The target was the flagellar secretion chaperone FliS.

Target sequence: MYQTGIHQALNQYRDAGARAEASDANPHRLIQMLFEGALERIAVARGAMQQGDKAVKGERISRAIDIVEGLRAHLDMEKGGDVAANLESLYEYMARRLMEANLRDDVAALDEVANLLREVKAGWDAIPEQLAAEAGRG

Starting minibinder sequence: SMREILERIERMWRSGKEEAADHLAFVILKLQRGNPEEARETVREFKEMVDRGEVSPDEFREFREVVREIVREFGLSDEVFRELFRGVQ

Here is the predicted structure of the unmutated complex.
Amino acid sequence: MYQTGIHQALNQYRDAGARAEASDANPHRLIQMLFEGALERIAVARGAMQQGDKAVKGERISRAIDIVEGLRAHLDMEKGGDVAANLESLYEYMARRLMEANLRDDVAALDEVANLLREVKAGWDAIPEQLAAEAGRG
Amino acid sequence: SMREILERIERMWRSGKEEAADHLAFVILKLQRGNPEEARETVREFKEMVDRGEVSPDEFREFREVVREIVREFGLSDEVFRELFRGVQ
């Protein structure tokens, strides 16, 4: 079970199938769910931080960071231009700010990231599902 | 259909299977971008949570079932599904 041959097999299947199917998928609701998930984890971390529950706080902040980094990695930098570059910088800031909040038990830093996430989510929610599907093909 | 898969993921989220639902969402997104190796990493990360006891084995079983449906919806073979889970059992 050598790793090199497996990598090649996965690349071949990616090229043959996933691109055709993926072009029709509409990720609009998926991304809404990810924003909601990040916000919920930050809210739970906030409460845990105030209760001194460092284990729950750390775990929830780590999961929120994972979601934000996943959203950053999903950005289409080639099609998104300056908007995608600005969002990338904002997601990177959010992840860094969450790490700082965890280190310092800084509730205000958690609230700052939650507010930023709500603003980005509001912009995402304002895009009609039909328009988002057309832009995704773009 | 992808709509049915998305509805299932949302139900999992609402029923308290939040970690599985989030990882499933990322598997879909990474496959949409043509990144199957990153999708495999997502599967591995979720299994590590299960191994640490942070997620139940029942939640992992449902995650695995939904990944199979996702792979089929992308027109990928069962071999790709098995490769996503290689060494993760």

Every structure and outcome described here came from computational prediction, and none from measurement.

## Trial 1: L31A and E83L

We began with L31A and E83L. The binder's L31 had no consistent partner, while E83 rested against the target's I6. Predicted binding was essentially unchanged, so the starting sequence remained the working design.

A31 met target Y13 through packing and a backbone hydrogen bond, and L83 spread across target I6, A9 and L10. Losses elsewhere, including binder R33's salt bridge to target D76, may have offset the added nonpolar contact.

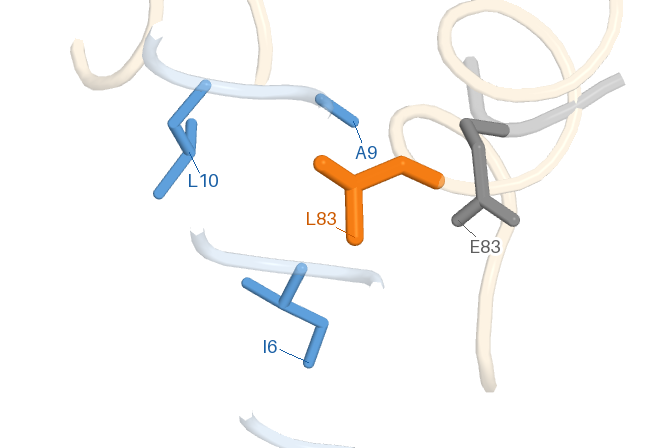
E83L beside target I6, A9 and L10, with the old side chain in gray, the new one in orange and target residues in blue. Each close-up shows one of several predicted models, with close polar atoms joined by dashes; the text counts only contacts that most of the models share.

## Trial 2: F26L and V80I

Next came F26L and V80I. F26, on the binder's second helix, lay against target L34, I67 and G70, and V80 grazed target L10. The pair came out behind in the prediction and was dropped.

The variant could not be placed reliably on the target. Leucine may have covered that nonpolar patch less well than a broad aromatic ring, although V80I could also have contributed.

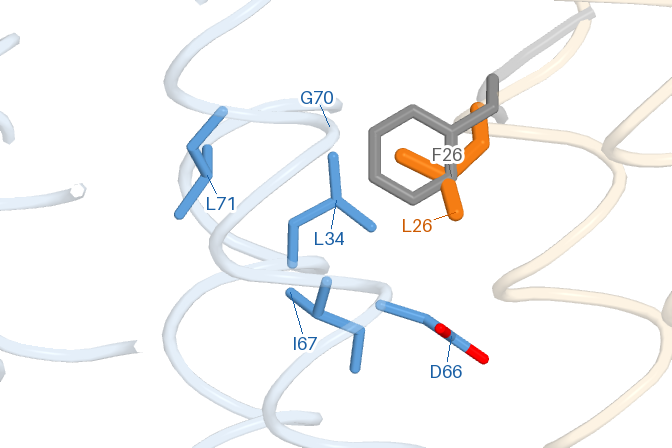
F26L with target L34, I67, G70 and L71.

## Trial 3: D22R and L31V

Here D22R reversed the charge of a second-helix aspartate that formed a salt bridge with target R41, while L31V altered the unengaged leucine. Predicted affinity was lower, and neither mutation was kept.

The binder shifted, and V31 found no lasting partner. R22 reached target I67 but brought its positive charge close to target R41 and R63. Trading attraction for repulsion was the likely cost.

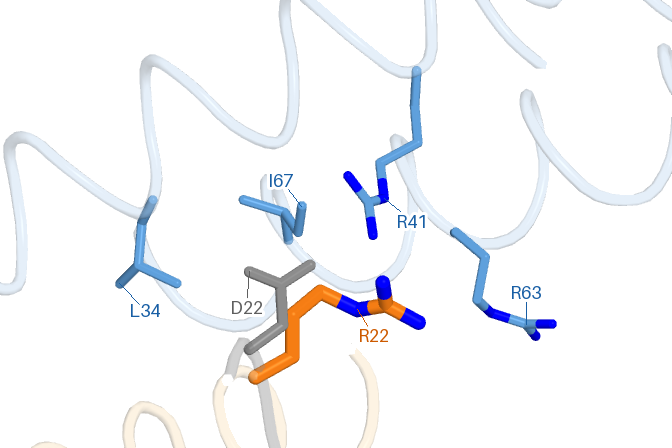
D22R among target L34, R41, R63 and I67.

## Trial 4: E18N and D22Y

This trial combined E18N with D22Y. Binder E18 had paired with target R60 while lying near the similarly charged target E40, and D22 had paired with target R41. The result was a large predicted loss, which left the working design as it was.

No dependable binding arrangement emerged. Removing both carboxylates from an arginine-rich area plausibly hurt, though tyrosine's bulk offered another explanation.

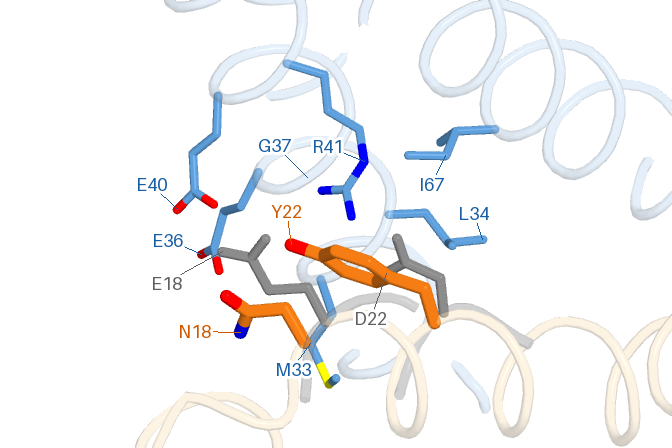
D22Y and E18N near target L34, G37, E40 and R41.

## Trial 5: I9S and R33V

With I9S and R33V, both of the binder's first two helices were involved. I9 had leaned on target M33, and R33 had run alongside target H74 and D76, forming a salt bridge with the latter. These mutations were expected to reduce affinity sharply and were discarded.

The modelled placement was too uncertain to interpret. Serine would offer methionine little nonpolar surface, and valine would lack arginine's reach, so either could have been responsible.

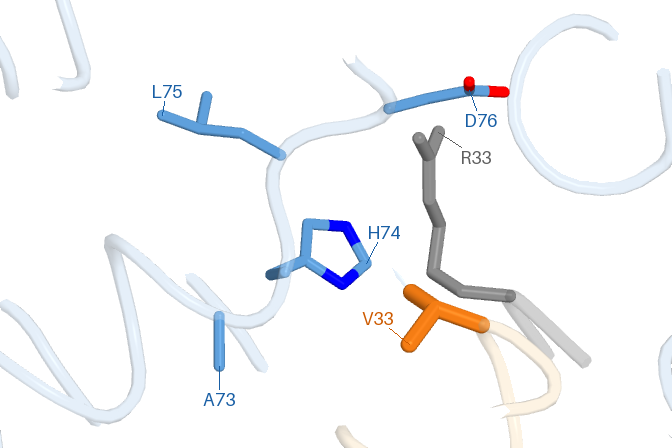
R33V next to target A73, H74, L75 and D76.

## Trial 6: R33Y and R86T

R33Y replaced the same partner of target H74 and D76, and R86T replaced a loop arginine hydrogen-bonded to target Q3. Predicted binding was reduced, so the working design stood.

Y33 still touched H74 but no longer engaged D76, and T86 had no stable contact. Binder G34 also lost its backbone hydrogen bond to target R14. The combined loss of polar interactions probably mattered, though no single one could be blamed.

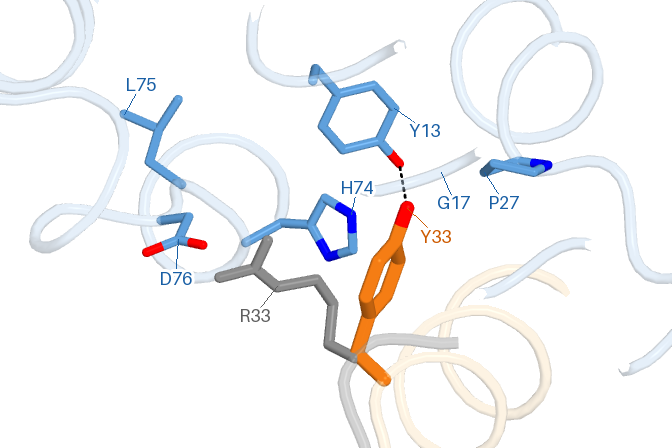
R33Y with target Y13, P27, H74 and D76.

## Trial 7: A25W and E73Y

Then came A25W and E73Y. The binder's small A25 nestled against target L30 and L34, whereas E73, on the fourth helix, made no regular contact. The variant fell far behind in the prediction and was set aside.

It gave no trustworthy model of the complex. The natural suspicion was that tryptophan could not fit a space suited to a methyl group, although A25W was not tested alone.

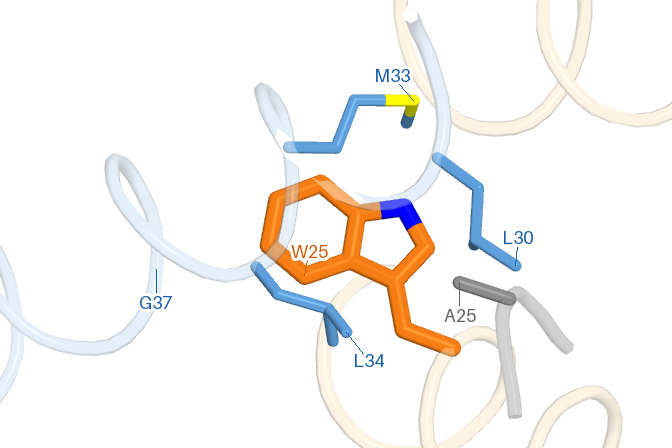
A25W facing target L30, M33, L34 and G37.

## Trial 8: E19A and P36A

Two alanines arrived together, through E19A and P36A. Binder E19 had formed a salt bridge with target R41 while sitting near target E59, and P36, on the third helix, had touched target L10 and R14. Predicted affinity stayed about level, and the pair was not adopted.

A19 only brushed R41, as A36 did L10. Position 19 had given up an attraction and a repulsion together, which may have roughly cancelled, and the proline's packing appeared dispensable.

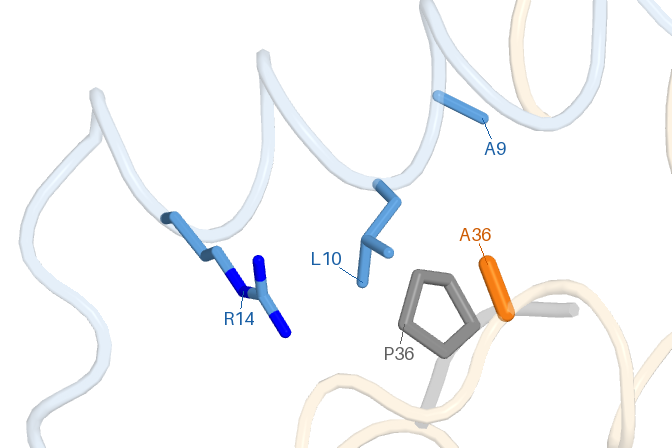
P36A beside target A9, L10 and R14.

## Trial 9: D22H and F26L

D22H and F26L changed residues a helical turn apart, the first paired with target R41 and the second covering target L34, I67 and G70. Together they produced a predicted loss and were not retained.

H22 touched target G37 and R41, with a hydrogen bond to R41 replacing the salt bridge. L26 held on to L34 alone. Both weaker charge pairing and thinner packing were plausible causes, the latter consistent with trial 2.

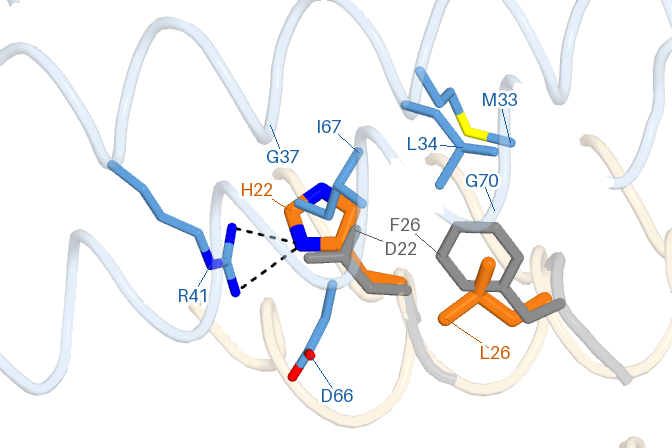
D22H and F26L with target L34, G37, R41, I67 and G70.

## Trial 10: M2L and E19D

Next were M2L and E19D. M2, on the binder's first helix, had no persistent contact, and E19 lay near both its salt-bridge partner, target R41, and the acidic target E59. Predicted affinity was higher, and this variant became the working design.

L2 now rested on the target's A25, while D19 kept glutamate's attraction and repulsion. Binder E54 gained a salt bridge to target R63, and binder R33 a hydrogen bond to the backbone of target H74, though binder I9 left target M33. The new packing or the adjusted polar contacts could have helped, but the two mutations' effects could not be separated.

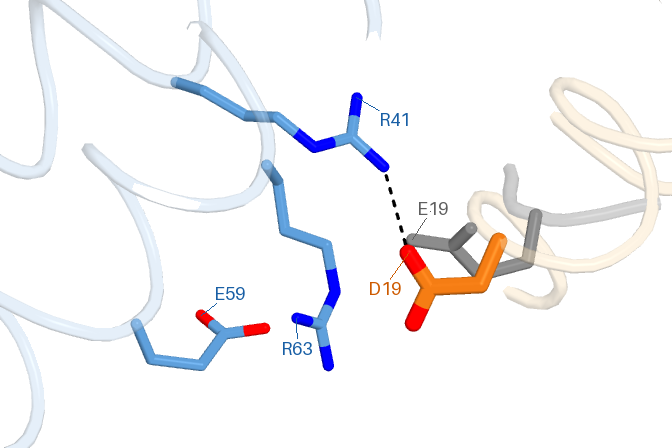
E19D among target R41, E59 and R63.

## Trial 11: L31F and M49V

On that background came L31F and M49V. Binder L31 now had a backbone hydrogen bond with target Y13, and M49, on the third helix, lay against target R63. The pair was expected to reduce affinity and was not carried forward.

F31 kept the hydrogen bond and added packing against Y13, and V49 still reached R63. The binder shifted, however, and its R33 lost the salt bridge to target D76. These contacts did not clearly explain the decline.

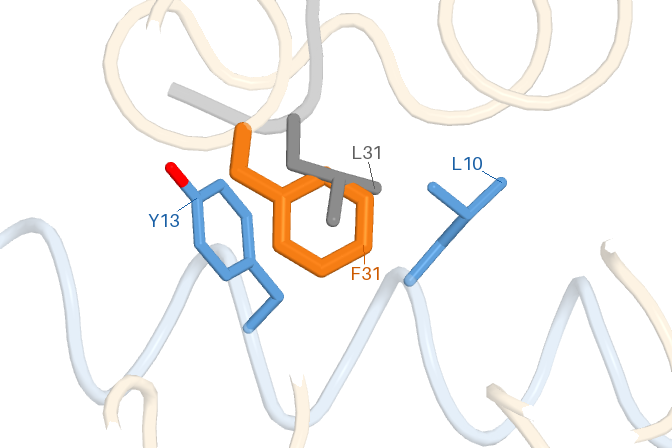
L31F next to target L10 and Y13.

## Trial 12: D19E and A25L

D19E restored the original glutamate near target R41 and E59, while A25L enlarged the binder alanine touching target L34. Predicted binding was greatly reduced, and the working design kept D19 and A25.

No convincing placement was found. Since glutamate had been accommodated in the starting design, crowding by L25 was the likelier cause, echoing the result with tryptophan at that position.

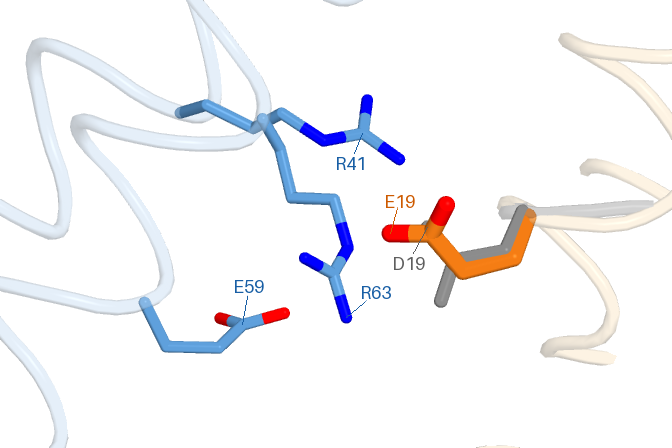
D19E near target R41, E59 and R63, with the variant superimposed on the earlier design's pose.

## Trial 13: F26V and Q32W

This time F26V accompanied Q32W. Binder F26 still covered target L34, I67 and G70, and Q32 skimmed target Y13, A25 and P27. Predicted affinity was far lower, so both mutations were dropped.

The binder's position on the target was left unresolved. A short, branched valine may have left the nonpolar patch uncovered, and tryptophan may have been too large for glutamine's place.

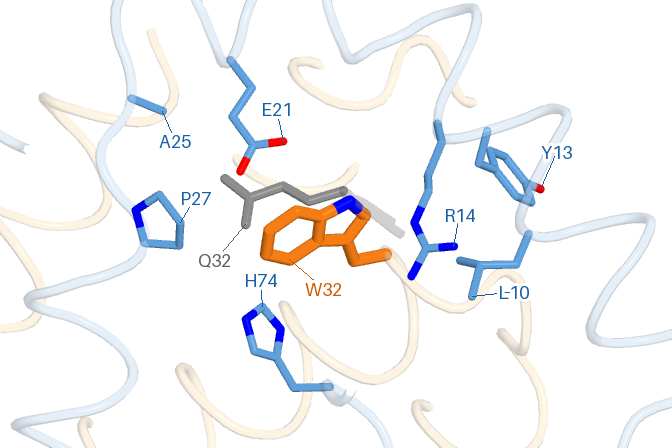
Q32W surrounded by target Y13, A25, P27 and H74.

## Trial 14: E10D and E18P

Two binder glutamates changed through E10D and E18P. E10 had paired with target R29 and touched target M33, while E18 had paired with target R60, close to target E40. The variant came out behind in the prediction and went no further.

In a shifted arrangement, D10 kept its salt bridge but lost M33, and P18 made only glancing contact with target R41. Aspartate's shorter reach and the missing R60 pairing were possible reasons, as was proline's constraint on the helical backbone.

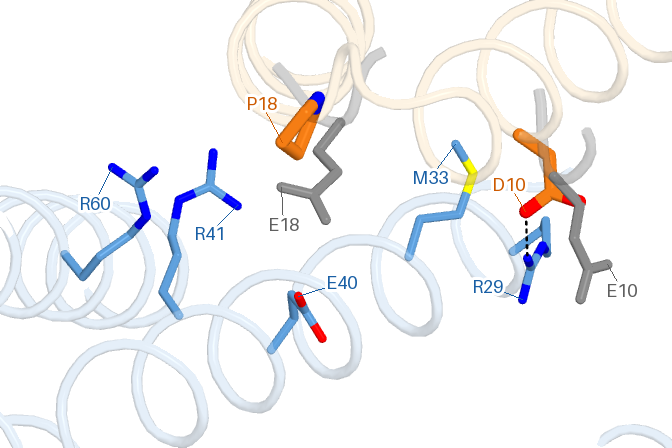
E10D and E18P with target R29, M33, E40, R41 and R60.

## Trial 15: K30F and L31Y

K30F and L31Y altered neighbors on the binder's second helix. K30 had no settled contact, and L31 had its backbone hydrogen bond to target Y13. The outcome was a large predicted gain, and both mutations entered the working design.

F30 lay against target A73 and H74, whereas Y31 had no consistent partner. As the binder shifted, its F26 reached target L71 and its L29 made a backbone hydrogen bond with target H74. Extending the nonpolar interface probably outweighed the contacts lost with target L10 and Y13 and the broken salt bridge to target D76.

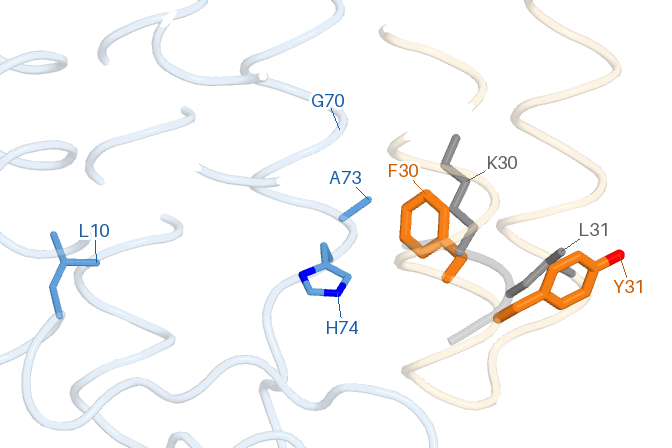
K30F and L31Y with target L10, G70, A73 and H74.

## Trial 16: Y31L and R33Q

Y31L returned the unengaged tyrosine to leucine. R33Q replaced an arginine that touched target H74 and D76 and hydrogen-bonded to the H74 backbone. Predicted binding was about the same, so the working design retained Y31 and R33.

L31 also stayed unengaged, and Q33 preserved the packing and hydrogen bond with H74, although the binder moved and its L29 lost its own bond there. A long polar side chain thus seemed sufficient at position 33. The result also pointed to F30 as the main source of the previous gain, without strictly isolating it.

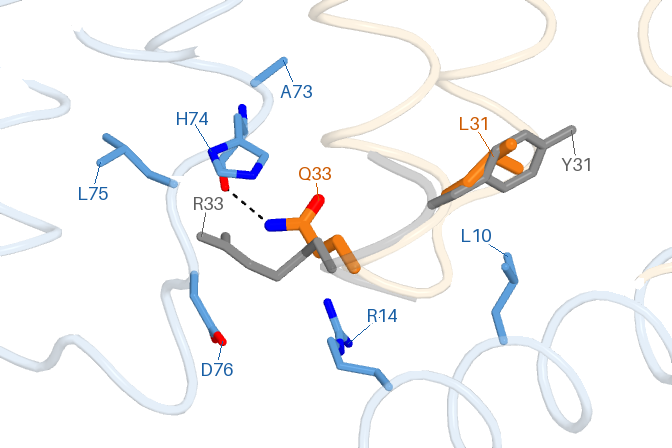
R33Q and Y31L near target L10, R14, H74 and D76, with the old binder superimposed on the new pose.

## Trial 17: I9W and F26K

Then came I9W and F26K. Binder I9 was again touching target M33, and F26 spanned target L34, I67, G70 and L71. The prediction put this variant far behind, and it was discarded.

Its modelled complex was too doubtful to supply contacts. Burying a charged lysine in that nonpolar patch would probably be costly, and tryptophan may have added crowding near M33.

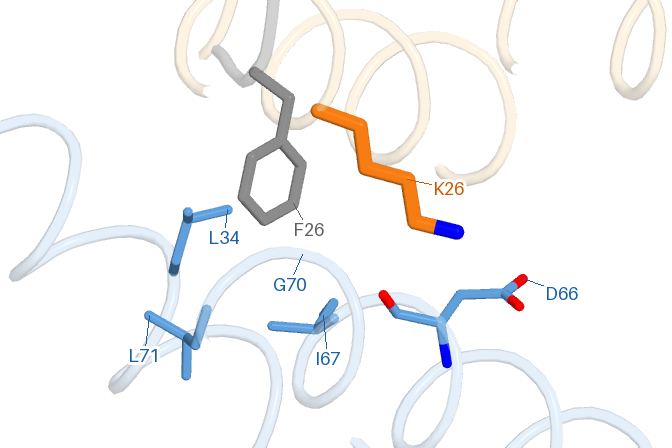
F26K facing target L34, D66, I67, G70 and L71.

## Trial 18: Q32A and P36V

Here the mutations were Q32A and P36V. Binder Q32 lightly brushed target A25 and P27, and P36 by now had no regular partner. Predicted affinity was lower, and neither was kept.

A32 made no lasting contact, while V36 reached target L10. Binder R33 regained its salt bridge to target D76, but binder L29 lost its backbone hydrogen bond to target H74. That bond had also vanished without evident cost in trial 16, so the contacts left this result unexplained.

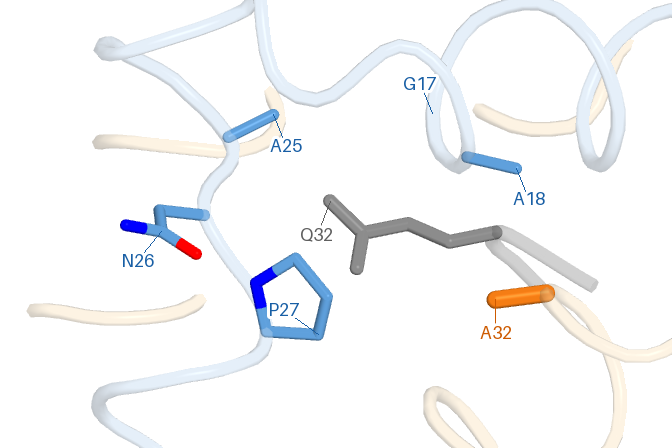
Q32A beside target A25, N26 and P27.

## The resulting design and its lessons

The best design overall came from trial 15. It carried M2L, E19D, K30F and L31Y, and it came out far ahead of the start in the prediction, with a confidently modelled interface.

Final sequence: SLREILERIERMWRSGKEDAADHLAFVILFYQRGNPEEARETVREFKEMVDRGEVSPDEFREFREVVREIVREFGLSDEVFRELFRGVQ

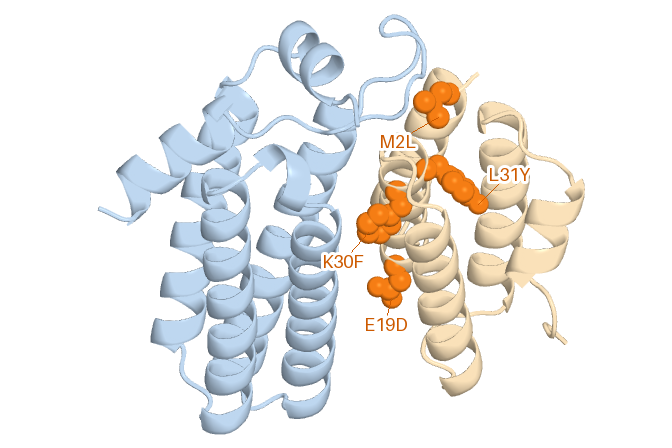
The whole final complex, with the target in pale blue, the binder in pale orange and the side chains changed by M2L, E19D, K30F and L31Y as orange spheres.

So what did FliS want from a binder? The predictions favored a nonpolar face along the second helix: a small A25 against target L30 and L34, an aromatic F26 over target L34, I67, G70 and L71, an aliphatic L29 among target P27, L30, I31 and H74, and an aromatic F30 against target A73 and H74. The binder's L2, L6, I9 and W13 extended that surface along the first helix.

Around this core, they favored acidic binder residues facing target arginines, with E10 at R29, D19 and D22 at R41, and D19 and E54 at R63, although the charge at position 19 appeared dispensable. Arginine or glutamine suited binder position 33, where either could hydrogen-bond to the backbone of target H74. Extra packing near target L10 and Y13 brought no evident advantage.

Because mutations always came in pairs, the cautions remained inferences. The predictions went against binders that enlarged A25, replaced the ring of F26 with a smaller or charged side chain, or removed the negative charge at D22, and they favored keeping I9, E18 and Q32.